Minibinder designs against a bacterial nucleoside triphosphate pyrophosphatase

The starting design was an 86-residue minibinder that rested its first and third helices and a loop against a bacterial nucleoside triphosphate pyrophosphatase. All structures and binding effects described here were predicted by a model, and none was measured experimentally.

Target sequence: MKFNLTHQYILASSSIMRQRILKQLDIPFSIVPSNIDESRLDGETPDQLVARLGRQKCEAIGESYPDAVVVSGDQVMTLDDQILGKPSDKEDAFQQLSQCSGKLVTSLSNVSVLFQETVLQKTTSCRVKFRTLSENSIKSYIKDDGILNCAGSLCVEGLGILFLESIESTDPYAIYGLPLIALTELFQHHGLVDL

Starting design: NLQYDIQRGIHDIGRELPEEEIDEAIEALRELREEFAELAAELEEEVEEENADWGDDDSPLLHALLAAEQAVKYIDVAIQMLEARQ

Structure prediction before any mutation:
């Protein structure tokens, strides 16, 4: 298995977790964060939103780096068709987690790859089943300011895992924000790796 | 973007350097690799000492560590390209 290293690889994200995931492919890459408007469009479904933002992020960076392979990602958490974004404060985090208690939440994780003016993308879903949560457990968890950086207040890479009964997905890294199996397929379809 | 420009420059050395300069370039790149590897090791120790939050996307310390590790990777690729041209 061999990647084409004659082209530079860019991750269009400042996410530490996405960097760590991409690092597993053992290829060199640069970080060039995208700064696009991530506002939801009127009538946009969660799936349409992540696909649009994933494409827009890599296209924005590709304008400045036309010879590069540009990788982007976008992730949303949904409950009953409601998007659960990053909480605005700890009271919002408490309300988000209270709503998720005992429920099945869906995470949609898009990965997009721009190469030679062509964008290929794939969205991977995760079915996330929450345990029934006590108020005291939620209050203890949200004392950490870091939870404000996680969609739906759920930091799976941290103590948020304690709130989960199960995670079901075709991709072990999709819940963390970069579906690596999907990304590998996109690289193969671009001719960037021989599998 | 400064990280991209530095890494692109290292990559271009591997591809485009005149043949008569290859041996000197490999030696310089090995020295530079050692410097970045030492920096990454120092940053890794600091990450552990400060118990850095791997969920903090704005952490300058974590970004610095990851960037140093990527610099080592780019240098390794450049050395491989130069060696293949000999």
């Amino acid at each position: 298995m061999k990647f084409n290293l004659t082209h530079q690889y860019i991750l269009a994200s400042s996410s530490i977790m996405r960097q760590r995931i991409l690092k597993q492919l053992d290829i060199p890459f640069s970080i060039v964060p995208s700064n696009i408007d991530e506002s939801r469009l009127d009538g946009e479904t969660p799936d349409q939103l992540v696909a649009r933002l994933g494409r827009q992020k890599c296209e924005a960076i590709g304008e400045s780096y036309p010879d590069a392979v540009v990788v982007s990602g976008d992730q949303v958490m949904t409950l009953d068709d409601q998007i659960l974004g990053k909480p605005s404060d700890k009271e919002d985090a408490f309300q988000q987690l209270s709503q998720c208690s005992g429920k099945l939440v869906t995470s949609l994780s898009n990965v997009s790859v721009l190469f030679q003016e062509t964008v290929l993308q794939k969205t991977t879903s995760c079915r996330v089943k929450f345990r029934t949560l006590s108020e005291n457990s939620i209050k203890s968890y949200i004392k950490d300011d870091g939870i404000l950086n996680c969609a739906g207040s759920l930091c799976v890479e941290g103590l948020g895992i304690l709130f989960l009964e199960s995670i079901e997905s075709t991709d072990p890294y999709a819940i963390y924000g970069l579906p690596l199996i999907a990304l590998t397929e996109l690289f193969q379809h671009h001719g960037l790796v021989d599998l | 973007n400064l990280q991209y420009d530095i890494q692109r420059g290292i990559h271009d050395i591997g591809r485009e350097l005149p043949e008569e300069e290859i041996d000197e370039a490999i030696e310089a790149l090995r020295e530079l690799r050692e410097e970045f590897a030492e920096l990454a090791a120092e940053l890794e120790e600091e990450v552990e000492e400060e118990n850095a939050d791997w969920g903090d996307d704005d952490s300058p310390l974590l970004h610095a560590l990851l960037a140093a590790e990527q610099a080592v990777k780019y240098i390794d690729v450049a050395i491989q390209m130069l060696e293949a041209r000999q």

The binder's first helix lay against the target's N-terminal segment and the strand around Ser30. Its third helix ran from target Ile16 past Lys23 to Asp26, Pro28 and Phe29, while loop residues Trp54 and Asp57 met the target near Ile16. Each design was compared with the parent sequence, meaning the best one up to that point.

1. The first design put proline in place of Lys73, a third-helix residue that lay against target Asp26 and Pro28 and formed a salt bridge with Asp26. The predicted effect on binding was strongly negative, and the model could not place the binder reliably. Proline has neither a charge nor a backbone NH, so it probably both removed the bridge and disrupted the helix.

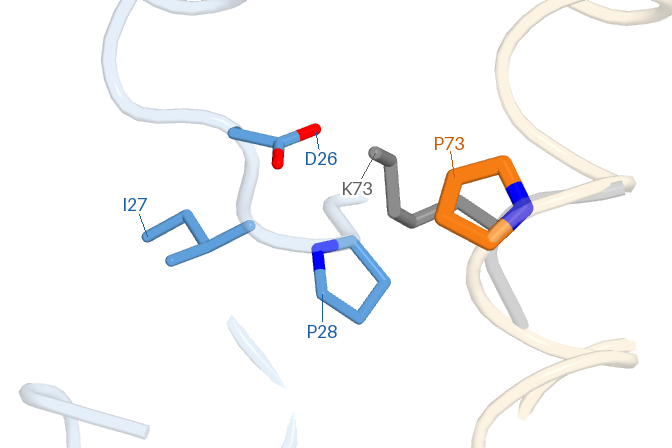
Proline in place of Lys73 beside target Asp26, Ile27 and Pro28, with the old side chain gray, the new one orange and target residues blue. Here and below, any dashes link polar atoms that lie close in one sampled model; only those that persist from model to model count as bonds in the text.

2. Histidine went in place of Leu66, which rested on target Ile16 and Gln19 from the third helix. After this edit, the predicted affinity was much lower, and no dependable complex emerged. A polar ring was probably a poor substitute for leucine against the hydrophobic Ile16.

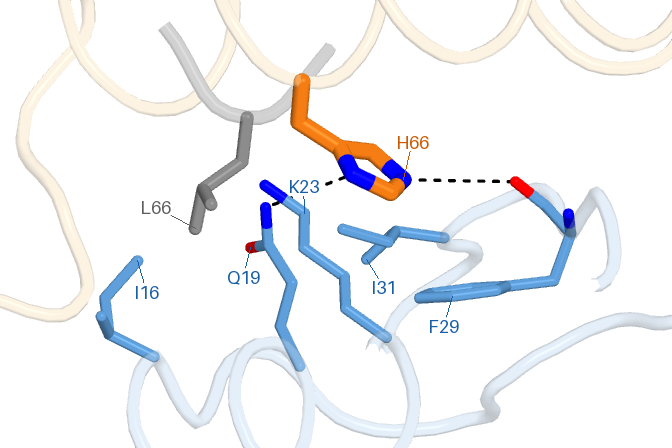
Histidine in place of Leu66, with target Ile16, Gln19 and Lys23.

3. Leucine in place of Gln7 altered a first-helix residue that hydrogen-bonded to target Ser30. This variant was predicted to bind about as well as the parent sequence, which was retained. Leucine only grazed target Phe29 and Ser30, suggesting that the lost hydrogen bond had contributed little.

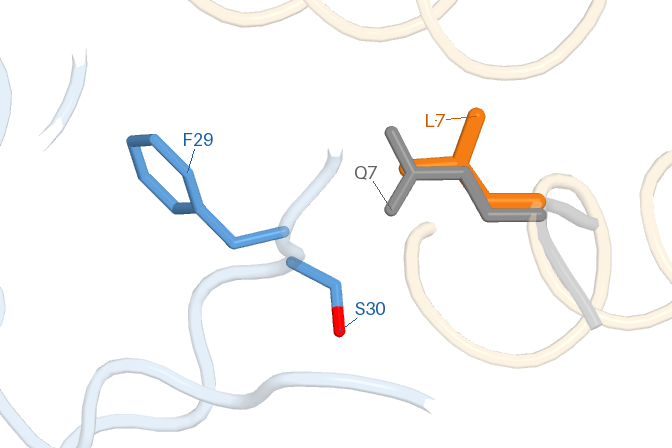
Leucine in place of Gln7, with target Phe29 and Ser30.

4. This design paired histidine in place of Leu66, the contact with target Ile16 and Gln19, with glutamine in place of Glu69, the salt-bridge partner of target Lys23. The model classed the pair as strongly affinity-reducing and found no convincing placement. Histidine alone had done the same, so the glutamine's own effect could not be judged.

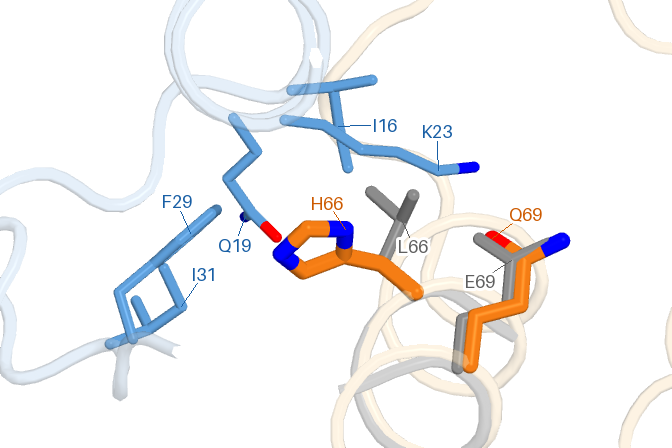
Histidine in place of Leu66 and glutamine in place of Glu69, laid onto the parent's pose, with target Ile16, Gln19 and Lys23.

5. Glutamine was put in place of Tyr4, whose ring reached from the first helix to target Gln8, Ile10, Ser30 and Tyr65. The model expected binding to fall sharply, and the binder's position became uncertain. A narrow, polar side chain probably could not cover the surface that the flat ring had spanned.

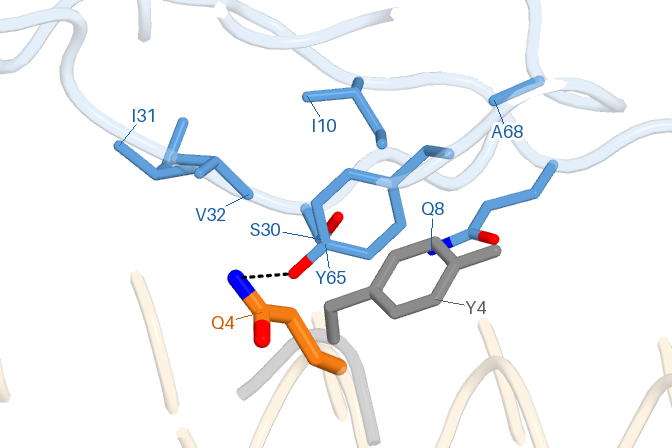
Glutamine in place of Tyr4, among target Gln8, Ile10, Ser30 and Tyr65.

6. Phenylalanine in place of His11 came together with arginine in place of Lys73. His11 had touched target Thr6 and Gln8 and hydrogen-bonded to the Leu5 backbone, while Lys73 had paired with target Asp26. The design was flagged as probably a tighter binder and became the parent sequence. Phe11 lay against target Leu5, His7 and Gln8, and Arg73 kept the salt bridge. Elsewhere, binder Tyr4 and Tyr74 gained hydrogen bonds, while Asn1 and Gln3 lost some. Added hydrophobic contact or arginine's broader charged group may have helped, but neither edit was tested alone.

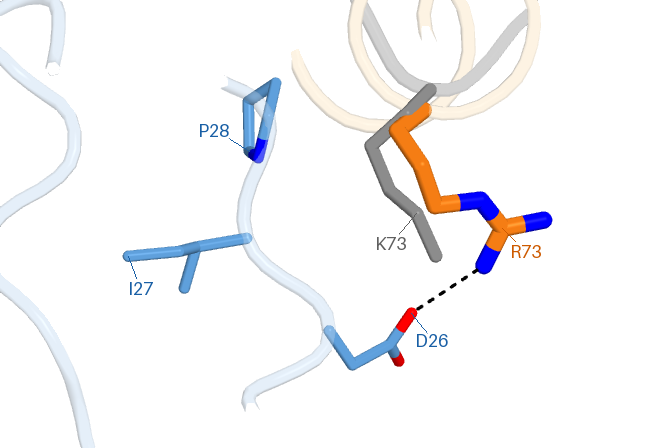
Arginine in place of Lys73, with target Asp26, Ile27 and Pro28.

7. Tyrosine went in place of the binder's Arg8, a first-helix residue that now both touched and hydrogen-bonded to target Gln8. Its computed effect on binding was strongly negative. The ring still met Gln8, but the hydrogen bond disappeared, as did the one from binder Tyr4. This small polar network may have depended on arginine's flexible reach.

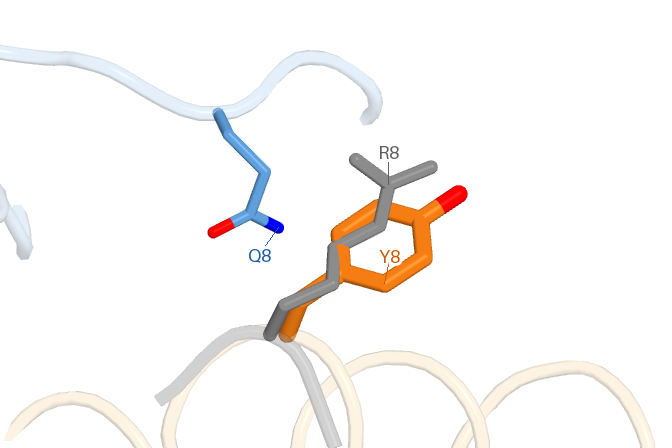
Tyrosine in place of binder Arg8, with target Gln8.

8. Glutamine in place of Arg73 changed the residue that bridged to target Asp26 and rested on Pro28. Afterward, the modelled affinity was far lower. Glutamine kept the Pro28 contact and hydrogen-bonded to Asp26, but a neutral amide was apparently no substitute for a charge pair.

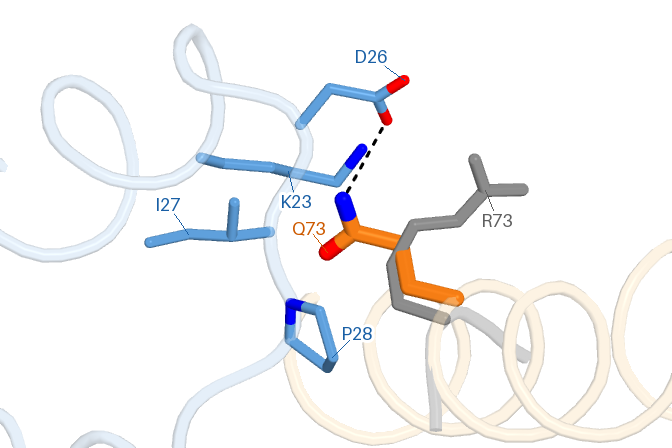
Glutamine in place of Arg73, with target Lys23, Asp26 and Pro28.

9. Leucine in place of Phe11, which contacted target Leu5, His7 and Gln8, was combined with arginine in place of Glu69, the partner of target Lys23. The variant was predicted to be a much weaker binder than the parent sequence. The binder shifted, Leu11 met target Thr6 and Gln8, and Arg69 found no lasting partner. Repulsion from Lys23 was a plausible cause, although the smaller side chain at position 11 could also have mattered.

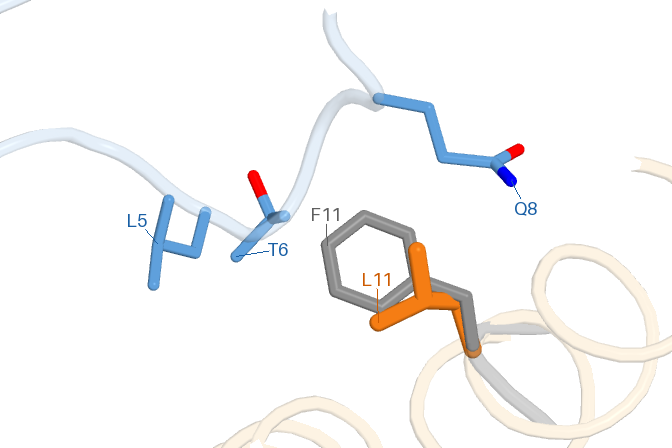
Leucine in place of Phe11, with the old binder laid onto the new pose, beside target Leu5, Thr6 and Gln8.

10. Leucine in place of Phe11, the ring by target Leu5, was next joined by glutamine in place of Asp57, a loop residue that touched target Ser15 and hydrogen-bonded to the Ile16 backbone. The prediction was a large reduction in affinity. Gln57 preserved both contacts, whereas Leu11 reached only target Gln8. The missing ring may have been responsible, but so may the lost negative charge, since aspartate suits backbone NH groups near the start of a helix.

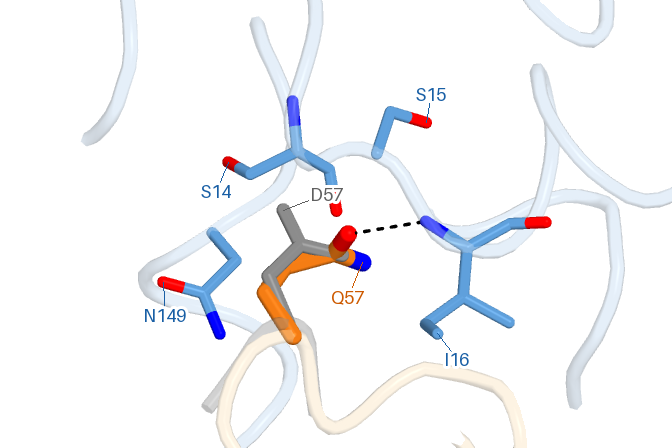
Glutamine in place of Asp57, with target Ser15, Ile16 and Asn149.

11. Tyrosine was put in place of Gly55, a loop residue whose backbone hydrogen-bonded to target Asn149. The model expected binding to rise, and this design became the parent sequence. The ring settled among target Met17, Cys150, Cys155 and Glu157, and the residue hydrogen-bonded to the backbone of Val156 and Glu157. It probably filled a partly hydrophobic recess that glycine had left empty. Binder Asp53 also no longer sat close to the like-charged target Asp144.

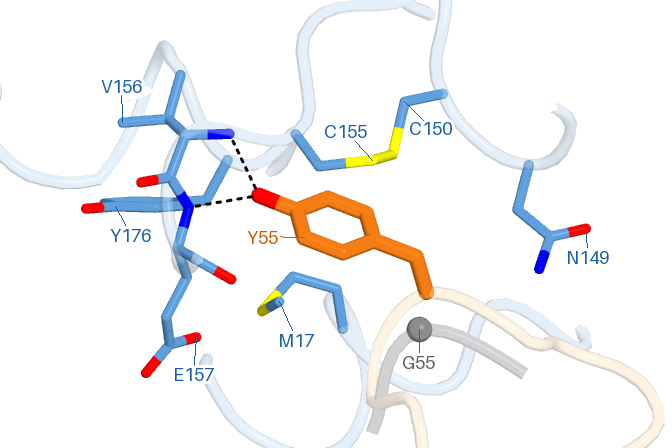
Tyrosine in place of Gly55, among target Met17, Cys150, Cys155, Val156 and Glu157.

12. Leucine went in place of the binder's Ile10, a first-helix residue with no consistent target contact. The design was marked as probably binding more tightly and became the parent sequence. Leu10 made no consistent contact either, though target Ser30 gained a hydrogen bond from the backbone of binder Tyr4 and lost one from Tyr74. The contacts did not explain the gain; leucine's greater preference for helices may have played a part.

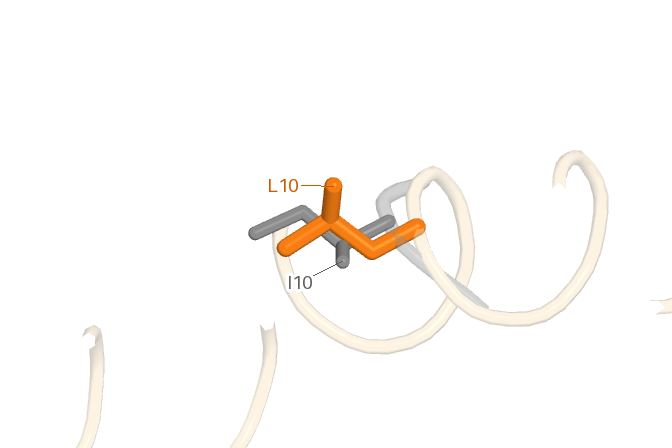
Leucine in place of binder Ile10, with no target residue near enough to draw.

13. Phenylalanine in place of Tyr74 removed the hydroxyl from a third-helix residue that lay on target Pro28 and Phe29 and hydrogen-bonded to the Phe29 backbone. The predicted effect was roughly neutral, and Tyr74 stayed. Phenylalanine kept the ring contacts without the hydrogen bond, suggesting that the ring did most of the work.

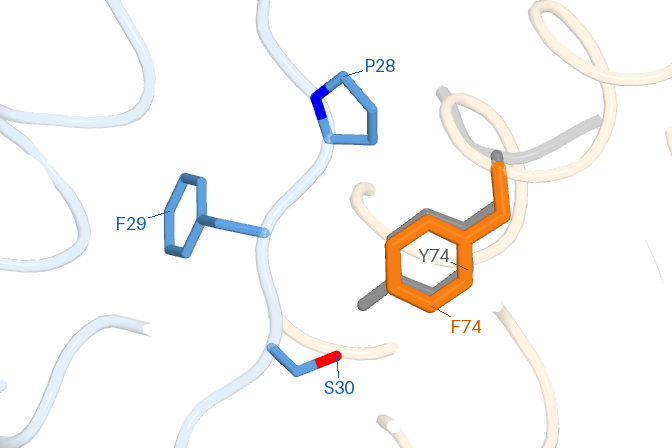
Phenylalanine in place of Tyr74, with target Pro28, Phe29 and Ser30.

14. Leucine was put in place of Asp56, a loop residue that only brushed target Ile16 and Asn149. With this edit, the computed affinity was much lower. Leucine reached target Gly146, but binder Asp53 lost its hydrogen bond to Asn149, Trp54 left Ile16, and Tyr55 lost its bond to Val156. The aspartate may have helped shape the loop for its neighbors.

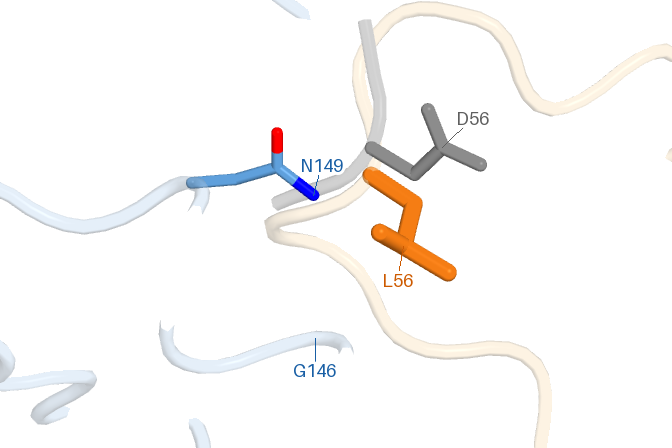
Leucine in place of Asp56, with target Gly146 and Asn149.

15. Tryptophan went in place of Leu62, which sat on target Ile16 from the third helix. This variant was modelled as a far weaker binder than the parent sequence. Tryptophan added contacts with target Gln19 and Arg20, including a hydrogen bond to Gln19, yet binder Tyr4, Phe11 and Asp53 lost interactions elsewhere. Its bulk may have nudged the binder out of its fit.

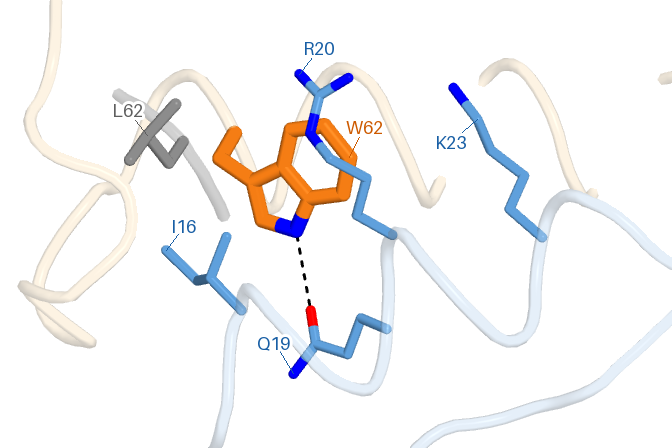
Tryptophan in place of Leu62, with target Ile16, Gln19 and Arg20.

16. Glutamine in place of Met81 altered a residue late in the third helix that just reached target Leu5. The model rated the edit as strongly affinity-reducing. Glutamine made no lasting target contact. So faint a lost contact hardly explained the result, though methionine may also have supported the binder's own packing.

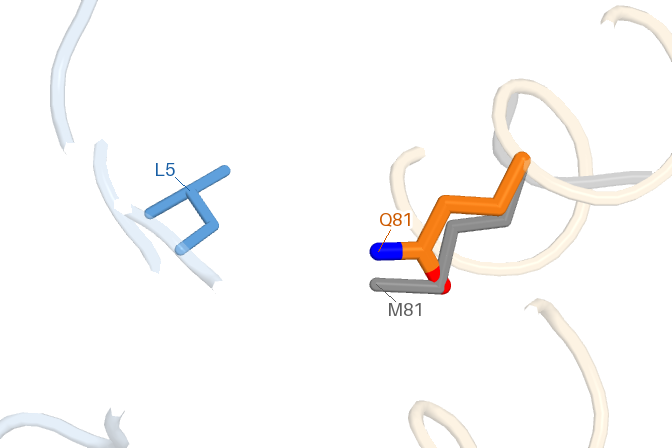
Glutamine in place of Met81, with target Leu5.

17. Tyrosine was put in place of Arg73, which now hydrogen-bonded to the backbone of target Asp26 besides forming the salt bridge and resting on Pro28. The model expected binding to fall. Tyrosine hydrogen-bonded to both the backbone and side chain of Asp26 and touched target Ile27 and Pro28, which probably made up only partly for the missing charge.

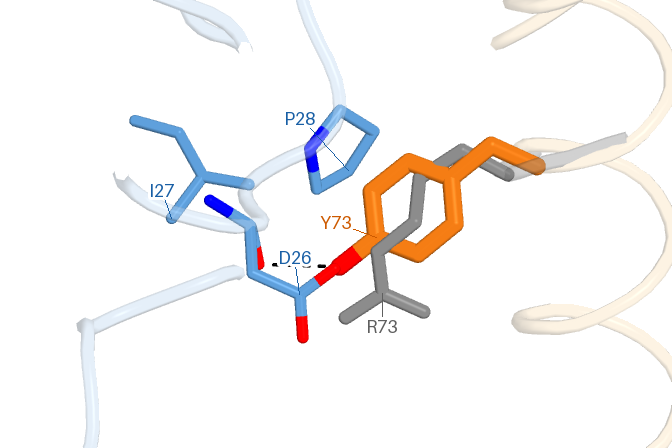
Tyrosine in place of Arg73, with target Asp26, Ile27 and Pro28.

18. Methionine in place of Arg73 changed the same partner of target Asp26 and Pro28. The design was flagged as probably a much looser binder than the parent sequence. Methionine lay along target Asp26, Ile27 and Pro28 with neither a salt bridge nor a hydrogen bond, suggesting that length and packing alone were insufficient.

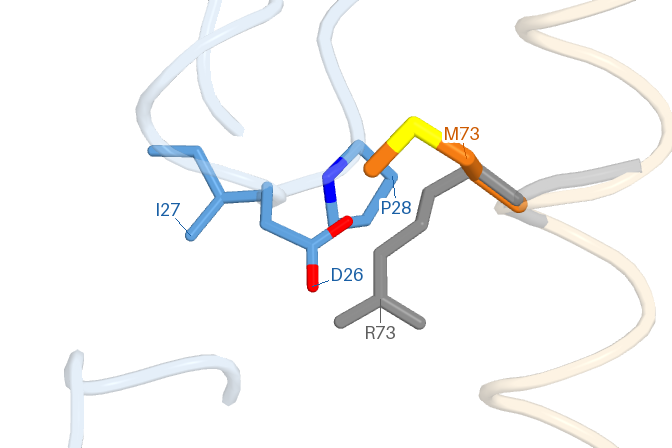
Methionine in place of Arg73, with target Asp26, Ile27 and Pro28.

The best overall was design 12, which carried leucine in place of Ile10, phenylalanine in place of His11, tyrosine in place of Gly55 and arginine in place of Lys73. It was predicted to bind far better than the starting design, with a confidently modelled interface.

Final design: NLQYDIQRGLFDIGRELPEEEIDEAIEALRELREEFAELAAELEEEVEEENADWYDDDSPLLHALLAAEQAVRYIDVAIQMLEARQ

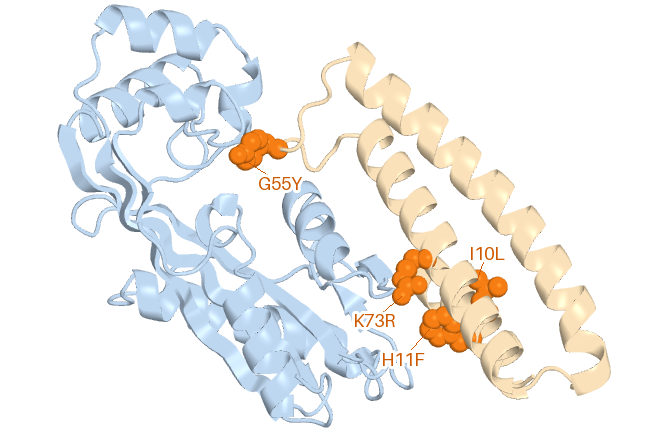
The whole final complex, with the target pale blue, the binder pale orange and the side chains that differ from the start shown as orange spheres.

For this target, the predictions favored aromatic binder residues at position 4, against target Ile10 and Tyr65, and position 55, among target Met17, Cys150 and Cys155. Either tyrosine or phenylalanine served at position 74, over target Pro28 and Phe29. They favored leucines at 62 and 66 against target Ile16, a positive charge at 73 facing target Asp26, and arginine at 8 beside target Gln8. Binder Leu10, Asp56 and Met81 were preferred despite little direct contact, while position 7 tolerated leucine. Support for binder Phe11, Asp57 and Glu69 was less certain, coming only from paired edits. The predictions argued against proline or other uncharged residues at 73, histidine at 66, tryptophan at 62 and a hydrophobic residue at 56, even where the new side chain touched more of the target.